Student: The target is a BLUF domain-containing protein: MVLHRVIYASEAVGATGVSTLTLAHILGASEANNRRDGITAAVMFHRGHIVQAMEGRRADLDRLMLRLLADRRHTGLRVLVDTPISSRMLPDAISVCPDPRALLERIGVVEISRLTANEAEAMLDFKYAA

The starting antibody Fv is: VH: QVQLQESGPGLVKPSETLSLTCTVSGFSVSDYQSHWVRQAPGKGLEWLGVILGDGGTNYNTPFTSRLTISVDTSKNQFSLKLSSVTAADTAVYYCAREDEVSLDHWGQGTLVTVSS VL: EIVLTQSPDFQSVTPKEKVTITCRASQSVLFVLHWYQQKPDQSPKLLIKHASELESGIPSRFSGSGSGTDFTLTINSLEAEDAATYYCQQLISQPFTFGQGTKLEIK

Folding the sequences together gives this model.
């Protein structure tokens, strides 16, 4: 059974005044759905930007991605990482980054709108340690 | 029957605003994402932008300063305005519906020529 | 911006032959790649969505395969009415982009 990792970035539509909890629901990911589908995920929200890493089987990730792409509450999606993996780095069905600014500063990300694949993968180590 | 039809002037003078309307039937414009795509004569397809049913928009980068896409849910229409046109904007303009993250229905297209 | 590169640009084919058209993406588009057919003076028509899903009303001689960066449209037994220009399109990452097109002509 081959696992995959997908990391994407997107922008919340009309995000002024929208809570982090509301943004998490935008992603179409819930703890229950991810647990049922064998998906583990981590998400960061920062100044209207969404970055989510997801790990699981290809078919399950594709179904989740279709829901995310169809969701009208975010736009500008970019796939940063799409790779087979031998083992998971993400332990939870979903987790939310508690301090995005601190994480971005630690990694050295200057502009989140230009986040690279290497920077996105570096964020996994910090999410796992949290 | 899902249908989309573009309408508007076929000739626009340089520096003026190109204005098109897409009238849809068989679905509500408020329930789908609606796209504009163009094709210069003898060339390929170029995505211009998208509007959500609630009015949110995203535009292809070269057009962000000149392009406005809007929706009128009461008329079941969405529209395109492209300001400051030049001969490079001469093209067939298509409207299209997005369903299940694909452009499943397209209008017939309307040629707009930018000429003095 | 994701660049989609089709191959070949042009192909002259005999009816009943198998035709293969490829599309390569400059970065992964996962499964979100679509194929359109455009006949002269007509609008594009969706043939294959999500890499391999045949659109309703499209003949079964058309099929699609691939994921990630490498995709293929196949016409198993070409018909005369299949003479057209074929485009791939990604709808995953803005700006949404099309391949440059593959023109098929009948010998």
């Amino acid at each position: 059974m081959v696992l995959h990792r997908v990391i994407y970035a997107s922008e919340a539509v009309g995000a002024t005044g929208v809570s982090t909890l509301t943004l998490a629901h935008i992603l179409g990911a819930s703890e229950a759905n991810n647990r049922r589908d064998g998906i583990t995920a981590a998400v960061m929200f920062h100044r209207g930007h969404i970055v989510q890493a997801m790990e699981g089987r290809r078919a399950d990730l594709d179904r989740l991605m279709l829901r995310l792409l169809a969701d009208r509450r975010h736009t500008g999606l970019r796939v940063l990482v799409d790779t087979p993996i031998s083992s998971r780095m993400l332990p939870d069905a979903i987790s939310v980054c508690p301090d995005p600014r601190a994480l971005l500063e630690r990694i050295g990300v200057v502009e989140i709108s230009r986040l690279t694949a290497n920077e996105a993968e570096a964020m996994l180590d910090f999410k796992y340690a949290a | 029957q899902v249908q989309l039809q573009e309408s508007g002037p076929g000739l626009v003078k340089p520096s003026e605003t190109l204005s098109l309307t897409c009238t849809v039937s068989g679905f509500s414009v408020s329930d789908y994402q609606s796209h504009w795509v163009r094709q210069a004569p003898g060339k390929g397809l170029e995505w211009l932008g998208v509007i959500l049913g609630d009015g949110g928009t995203n535009y292809n980068t070269p057009f962000t300063s000149r392009l406005t896409i809007s929706v009128d849910t009461s008329k079941n229409q969405f529209s395109l305005k492209l300001s400051s046109v030049t001969a490079a904007d001469t093209a067939v303009y298509y409207c299209a519906r997005e369903d299940e993250v694909s452009l499943d229905h397209w209008g017939q297209g309307t040629l707009v020529t930018v000429s003095s | 911006e994701i660049v989609l590169t089709q191959s070949p640009d042009f192909q002259s084919v005999t009816p009943k032959e198998k035709v293969t058209i490829t599309c390569r993406a400059s970065q992964s588009v996962l499964f979100v790649l679509h194929w359109y057919q455009q006949k002269p003076d007509q609008s594009p028509k969706l043939l294959i969505k999500h890499a391999s899903e045949l659109e309703s009303g499209i003949p079964s001689r058309f099929s699609g395969s691939g994921s990630g960066t490498d995709f293929t449209l196949t016409i198993n037994s070409l018909e005369a009415e299949d003479a057209a220009t074929y485009y791939c399109q990604q709808l995953i990452s803005q700006p949404f982009t099309f391949g440059q097109g593959t023109k098929l002509e009948i010998k």

None of these binders has been made or tested, so all structures and outcomes are predictions.

Numbering each chain sequentially, is HC V101A/LC Q94Y harmful or helpful to the complex?

Tutor: Very harmful, by prediction. In the template, our best design so far, HC Val101 in CDR-H3 rests against the target's helical Leu66, Leu69 and Ala70, while LC Gln94 grazes target residues 75 to 77. The candidate has no reliable pose. Alanine may sacrifice hydrophobic packing, but neither substitution can be blamed alone.

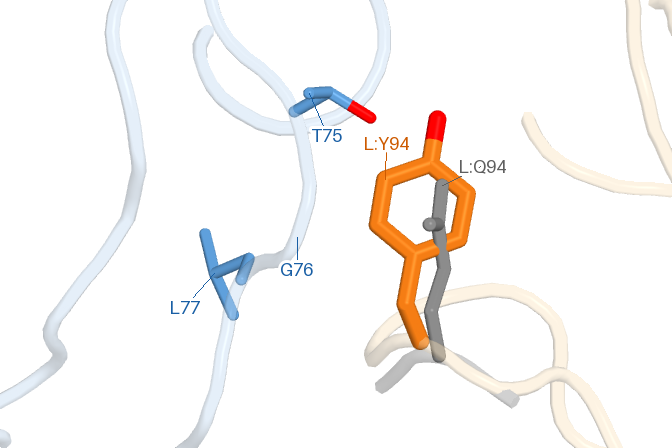
LC Q94Y is overlaid near target Thr75, Gly76 and Leu77, with the old side chain gray, the new orange and the target blue. The close-ups each come from a single predicted structure, whose polar contacts are dashed; the text goes by what most predictions agree on, which may be fewer bonds.

Student: Would LC S28F/F31Y count as affinity-maturing?

Tutor: No, it sharply erodes predicted affinity. In CDR-L1, LC Ser28 hydrogen-bonds to target Asp82, and LC Phe31 lies against target Asp62 and Leu66. A phenylalanine side chain cannot make serine's bond, and tyrosine adds a hydroxyl to accommodate. Either might explain why no convincing complex emerges.

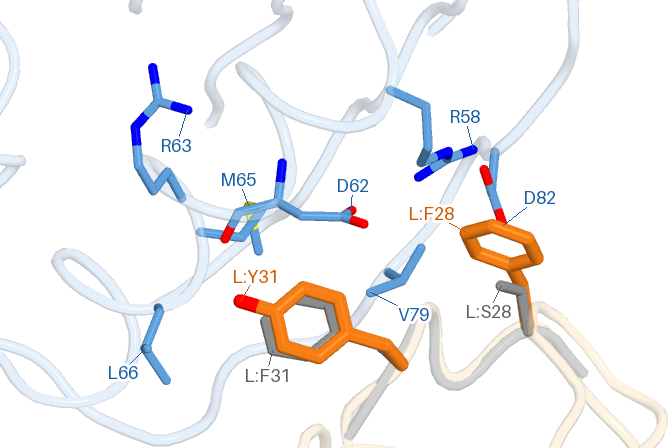
LC S28F/F31Y is overlaid near target Asp62, Leu66 and Asp82.

Student: Would ordering HC V101G/LC L30E give me a better binder?

Tutor: No, expect a far worse one, with no dependable pose. LC Leu30 nestles among the target's Val6, Met65, Val79 and Asp82. Glutamate would bring negative charge to a mostly greasy patch beside an aspartate, while glycine removes the HC valine's packing. Both plausibly hurt.

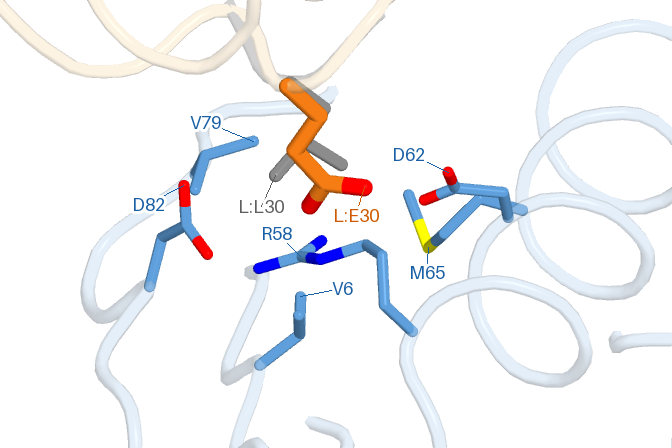
LC L30E is overlaid near target Val6, Met65, Val79 and Asp82.

Student: Can LC V32A out-bind the template?

Tutor: No, it is predicted to fall short. LC Val32 only brushes target Leu69, and alanine keeps no steady contact. HC Val101 also loses target Ala70, suggesting that this trim subtly alters the fit elsewhere.

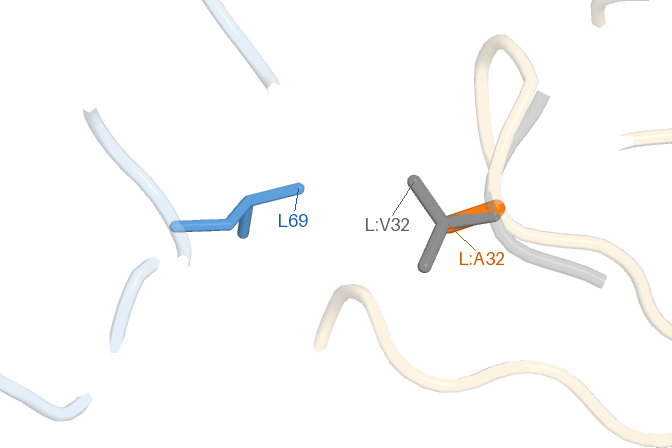
LC V32A is shown beside target Leu69.

Student: How would HC Q33F/LC S93W change the interaction?

Tutor: It would greatly weaken the modelled interaction, leaving the pose uncertain. HC Gln33 in CDR-H1 skims target Leu69, Ala70 and Arg72, and LC Ser93 in CDR-L3 hydrogen-bonds to the backbone of target Leu77. Two aromatic rings may be too bulky here, and the serine hydroxyl is gone.

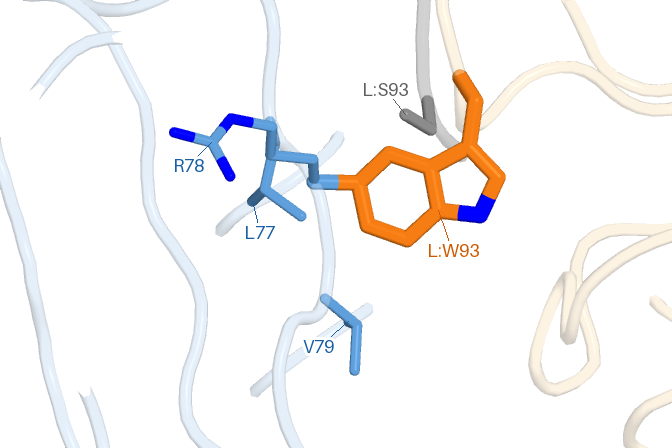
LC S93W is shown near target Leu77, Arg78 and Val79.

Student: Is HC G53Q/LC L30R a gain-of-affinity change?

Tutor: No, it reduces predicted affinity. HC position 53 has no steady contact before or after. The binder adopts a different pose, with LC Arg30 against target Thr75 instead of leucine's hydrophobic patch, which probably accommodates charge poorly.

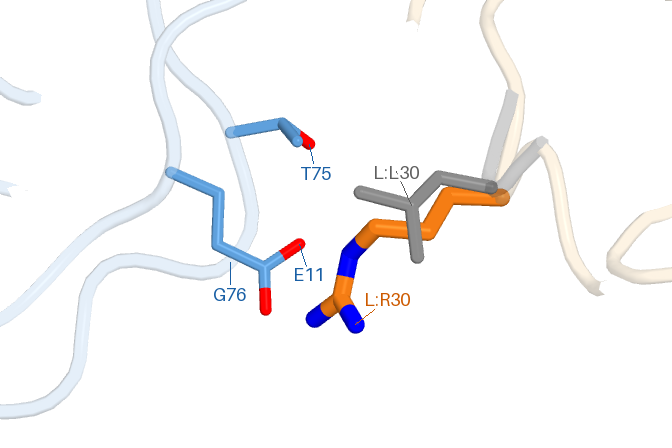
LC L30R is overlaid near target Glu11, Thr75 and Gly76.

Student: Does LC V32W help or harm the complex?

Tutor: It harms the predicted complex badly. Valine only just reaches target Leu69, yet tryptophan yields no credible pose. A light contact need not mean spare room, and the indole may crowd the target's helix.

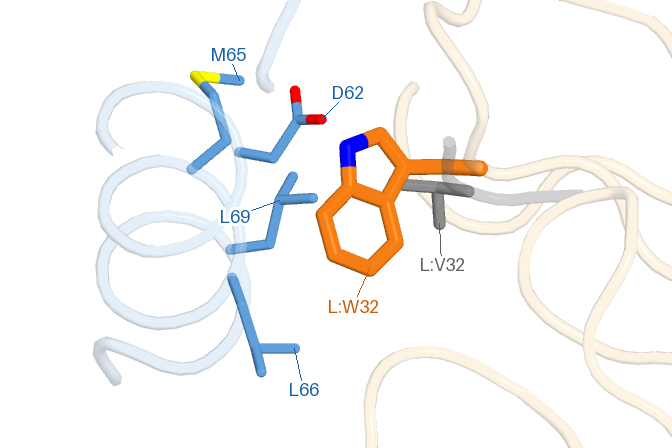
LC V32W is shown near target Met65, Leu66 and Leu69.

Student: Would LC L30D mature affinity?

Tutor: No, computed affinity erodes. The pose changes, and LC Asp30 hydrogen-bonds to target Thr75, giving up leucine's packing around target Val6, Met65 and Val79. As a lone substitution, it is the clearest sign that this position prefers a hydrophobic side chain.

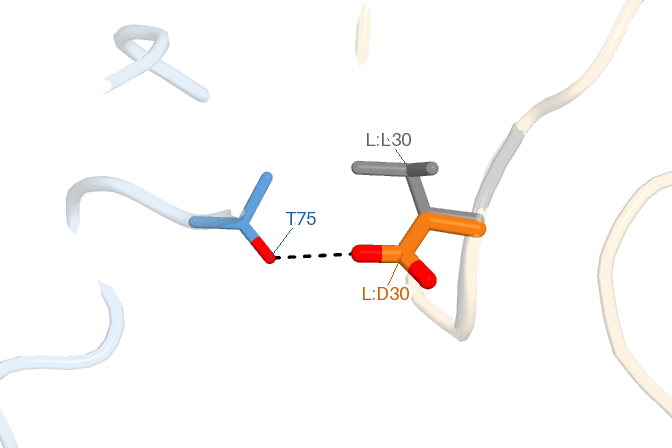
LC L30D is overlaid beside target Thr75.

Student: Would I get a better binder by ordering HC Q33M/LC S93W?

Tutor: No, a much worse one is predicted, with no reliable pose. Flexible methionine in place of the lightly touching HC glutamine does not rescue the pairing with tryptophan. Losing LC Ser93's bond to target Leu77 is a shared suspect, although LC S93W never appears alone.

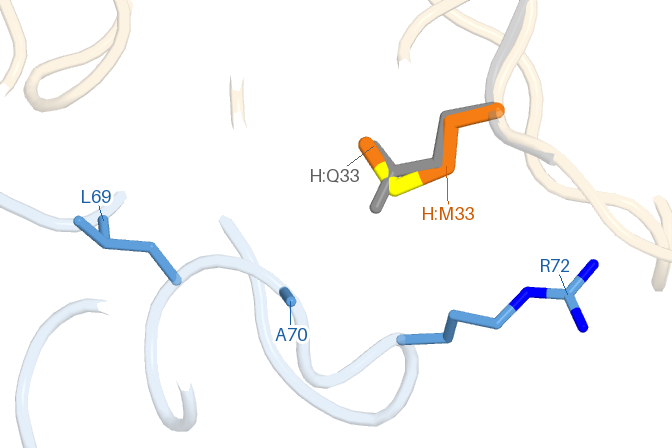
HC Q33M is overlaid near target Leu69, Ala70 and Arg72.

Student: Can the HC Q33F/D54G candidate out-bind the template?

Tutor: No, it falls far short in the prediction and cannot be placed confidently. HC Asp54 has no steady target contact, but glycine could loosen CDR-H2. Phenylalanine might also crowd target Leu69, Ala70 and Arg72, which glutamine merely skims. The effects cannot be separated.

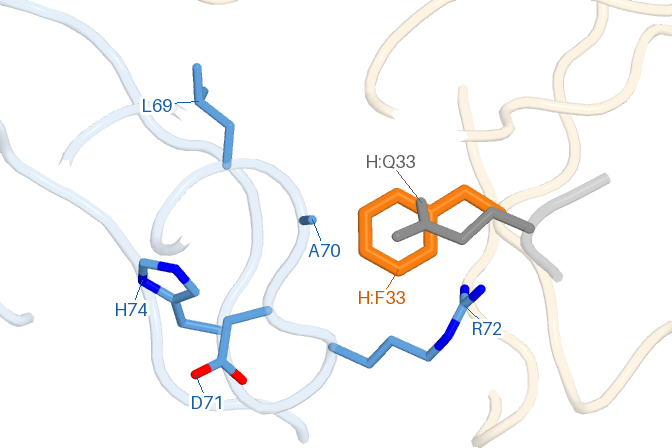
HC Q33F is shown near target Leu69, Ala70 and Arg72.

Student: What would LC S28E/L30Y do to the interaction?

Tutor: It would severely weaken predicted binding, leaving no trustworthy pose. Glutamate replaces target Asp82's hydrogen-bond partner with a like charge, and tyrosine may be too large for leucine's place between the target's helix and strands.

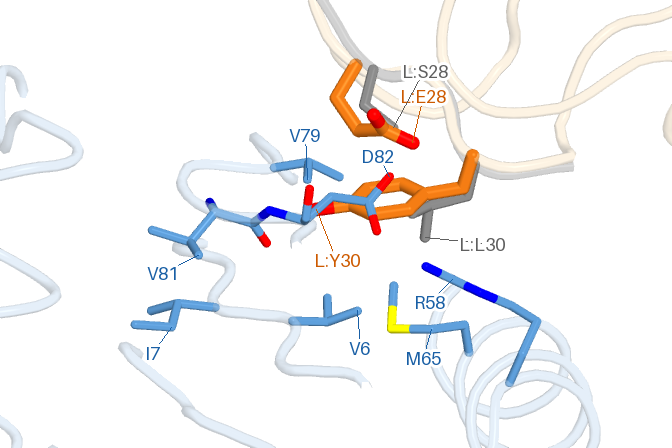
LC S28E/L30Y is overlaid near target Val6, Met65, Val79 and Asp82.

Student: Is LC L91S a gain-of-affinity substitution?

Tutor: Yes, predicted affinity improves, and this candidate becomes the template. LC Leu91 in CDR-L3 has no steady target contact, whereas serine grazes target Leu69. Meanwhile, HC Val101 loses target Leu66 and Ala70, so the contacts do not explain the gain.

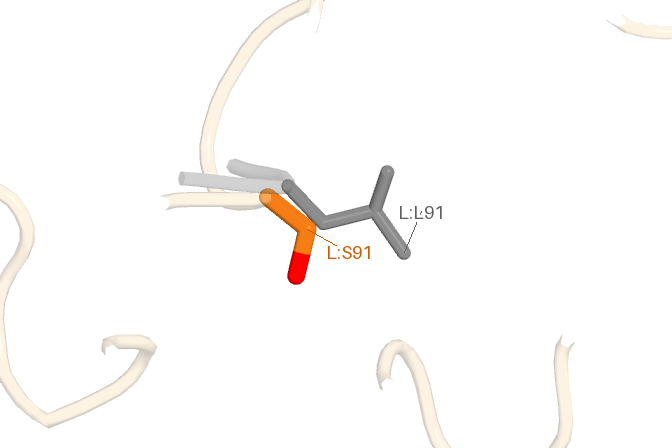
LC L91S is shown with no target residue close enough to draw.

Student: Is LC V32A/Q94R harmful or helpful?

Tutor: Helpful, by prediction, and both join the template. LC Val32 by now packs against target Leu69, and alanine gives that up, but LC Phe31 gains Leu69 and HC Val101 regains target Leu66. Neither residue at LC position 94 holds a steady contact. Since LC V32A alone hurts the starting design, the difference may lie with LC Ser91, LC Arg94 or both.

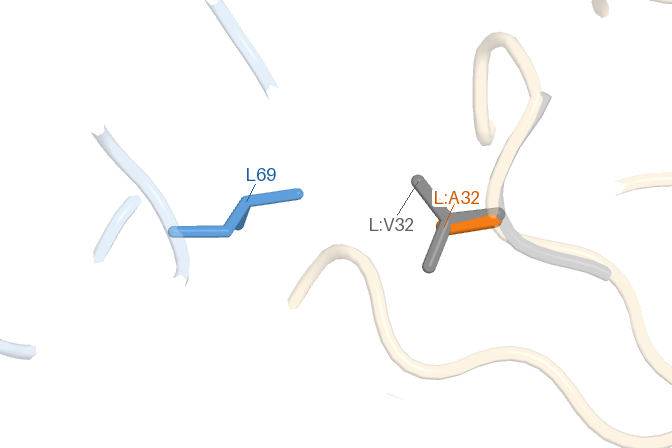
LC V32A is shown beside target Leu69.

Student: Would LC F31A/F96Y be considered affinity-maturing?

Tutor: Yes, it matures predicted affinity, and both are carried forward. LC Phe31 spans target Asp62, Met65, Leu66 and Leu69, while alanine keeps only Asp62. LC Ser67, in the framework, now meets target Arg58 and hydrogen-bonds to Asp62, and HC Val101 trades target Leu66 for Ala70. HC Leu52 leaves target Arg72, and LC Ser93 loses its backbone bond. Removing the ring may let the framework approach, though LC Tyr96, which like the phenylalanine lacks steady contact, could contribute indirectly.

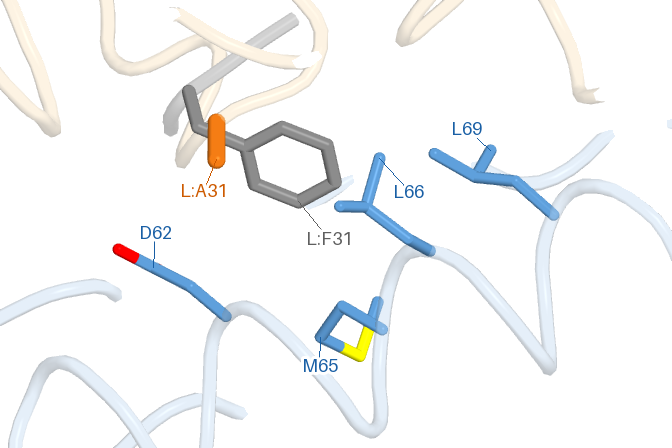
LC F31A is shown near target Asp62, Met65, Leu66 and Leu69.

Student: Would ordering LC H50A/I92L improve on what I have now?

Tutor: No, expect a far worse binder, without a convincing pose. LC His50 in CDR-L2 leans on target Leu66, and LC Ile92 fits against target Leu69, Leu77 and Val79. Alanine removes the ring and leucine shifts the branch point, so either could spoil the fit.

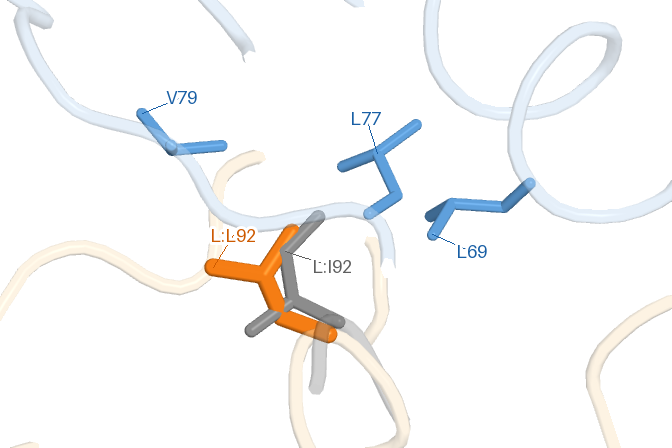
LC I92L is shown near target Leu69, Leu77 and Val79.

Student: Can LC A31R/A32M out-bind the template?

Tutor: No, it is predicted to fall far short, with no reliable pose. LC Ala31 touches target Asp62, and LC Ala32 brushes target Leu66 and Leu69. Arginine could in principle pair with the aspartate, but two long side chains probably crowd the helix.

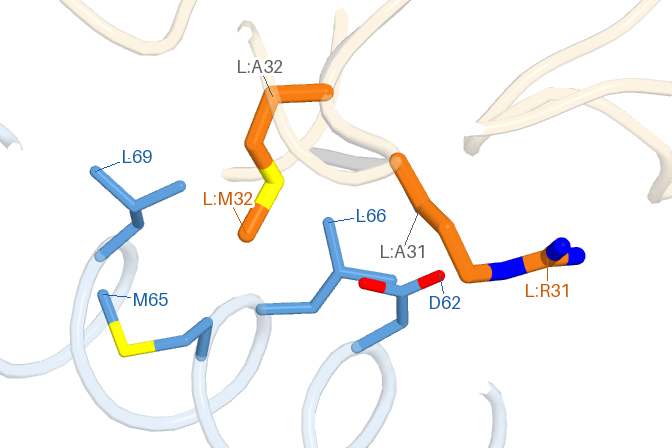
LC A31R/A32M is overlaid near target Asp62, Leu66 and Leu69.

Student: Which design is best overall?

Tutor: The one carrying LC F31A/V32A/L91S/Q94R/F96Y, predicted to bind far better than the start, with a confidently modelled interface: VH: QVQLQESGPGLVKPSETLSLTCTVSGFSVSDYQSHWVRQAPGKGLEWLGVILGDGGTNYNTPFTSRLTISVDTSKNQFSLKLSSVTAADTAVYYCAREDEVSLDHWGQGTLVTVSS VL: EIVLTQSPDFQSVTPKEKVTITCRASQSVLAALHWYQQKPDQSPKLLIKHASELESGIPSRFSGSGSGTDFTLTINSLEAEDAATYYCQQSISRPYTFGQGTKLEIK

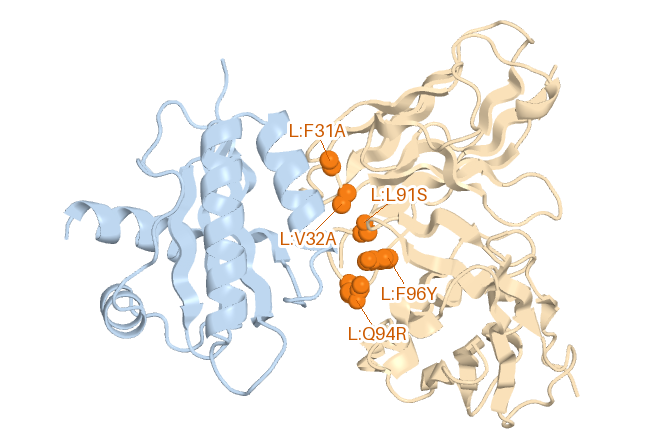
The final complex shows the target pale blue, the binder pale orange and the substituted side chains as orange spheres.

Student: What does this target want from a binder?

Tutor: The predictions favor a hydrophobic core: LC Leu30 against target Val6, Met65 and Val79, LC Ile92 against target Leu69, Leu77 and Val79, and HC Val101 against target Leu69 and Ala70, with LC His50 covering target Leu66. Small hydrogen-bonding residues flank it, LC Ser28 at target Asp82 and LC Ser67 at target Arg58 and Asp62.

They also favor serine at LC position 91 and, alongside the accompanying substitutions, alanines at LC positions 31 and 32. They argue against charge at LC position 30 and great bulk at LC position 32. From paired substitutions only, they also discourage shrinking HC Val101, replacing HC Gln33, enlarging LC Ser28 or Ser93, and altering LC His50 and Ile92 together.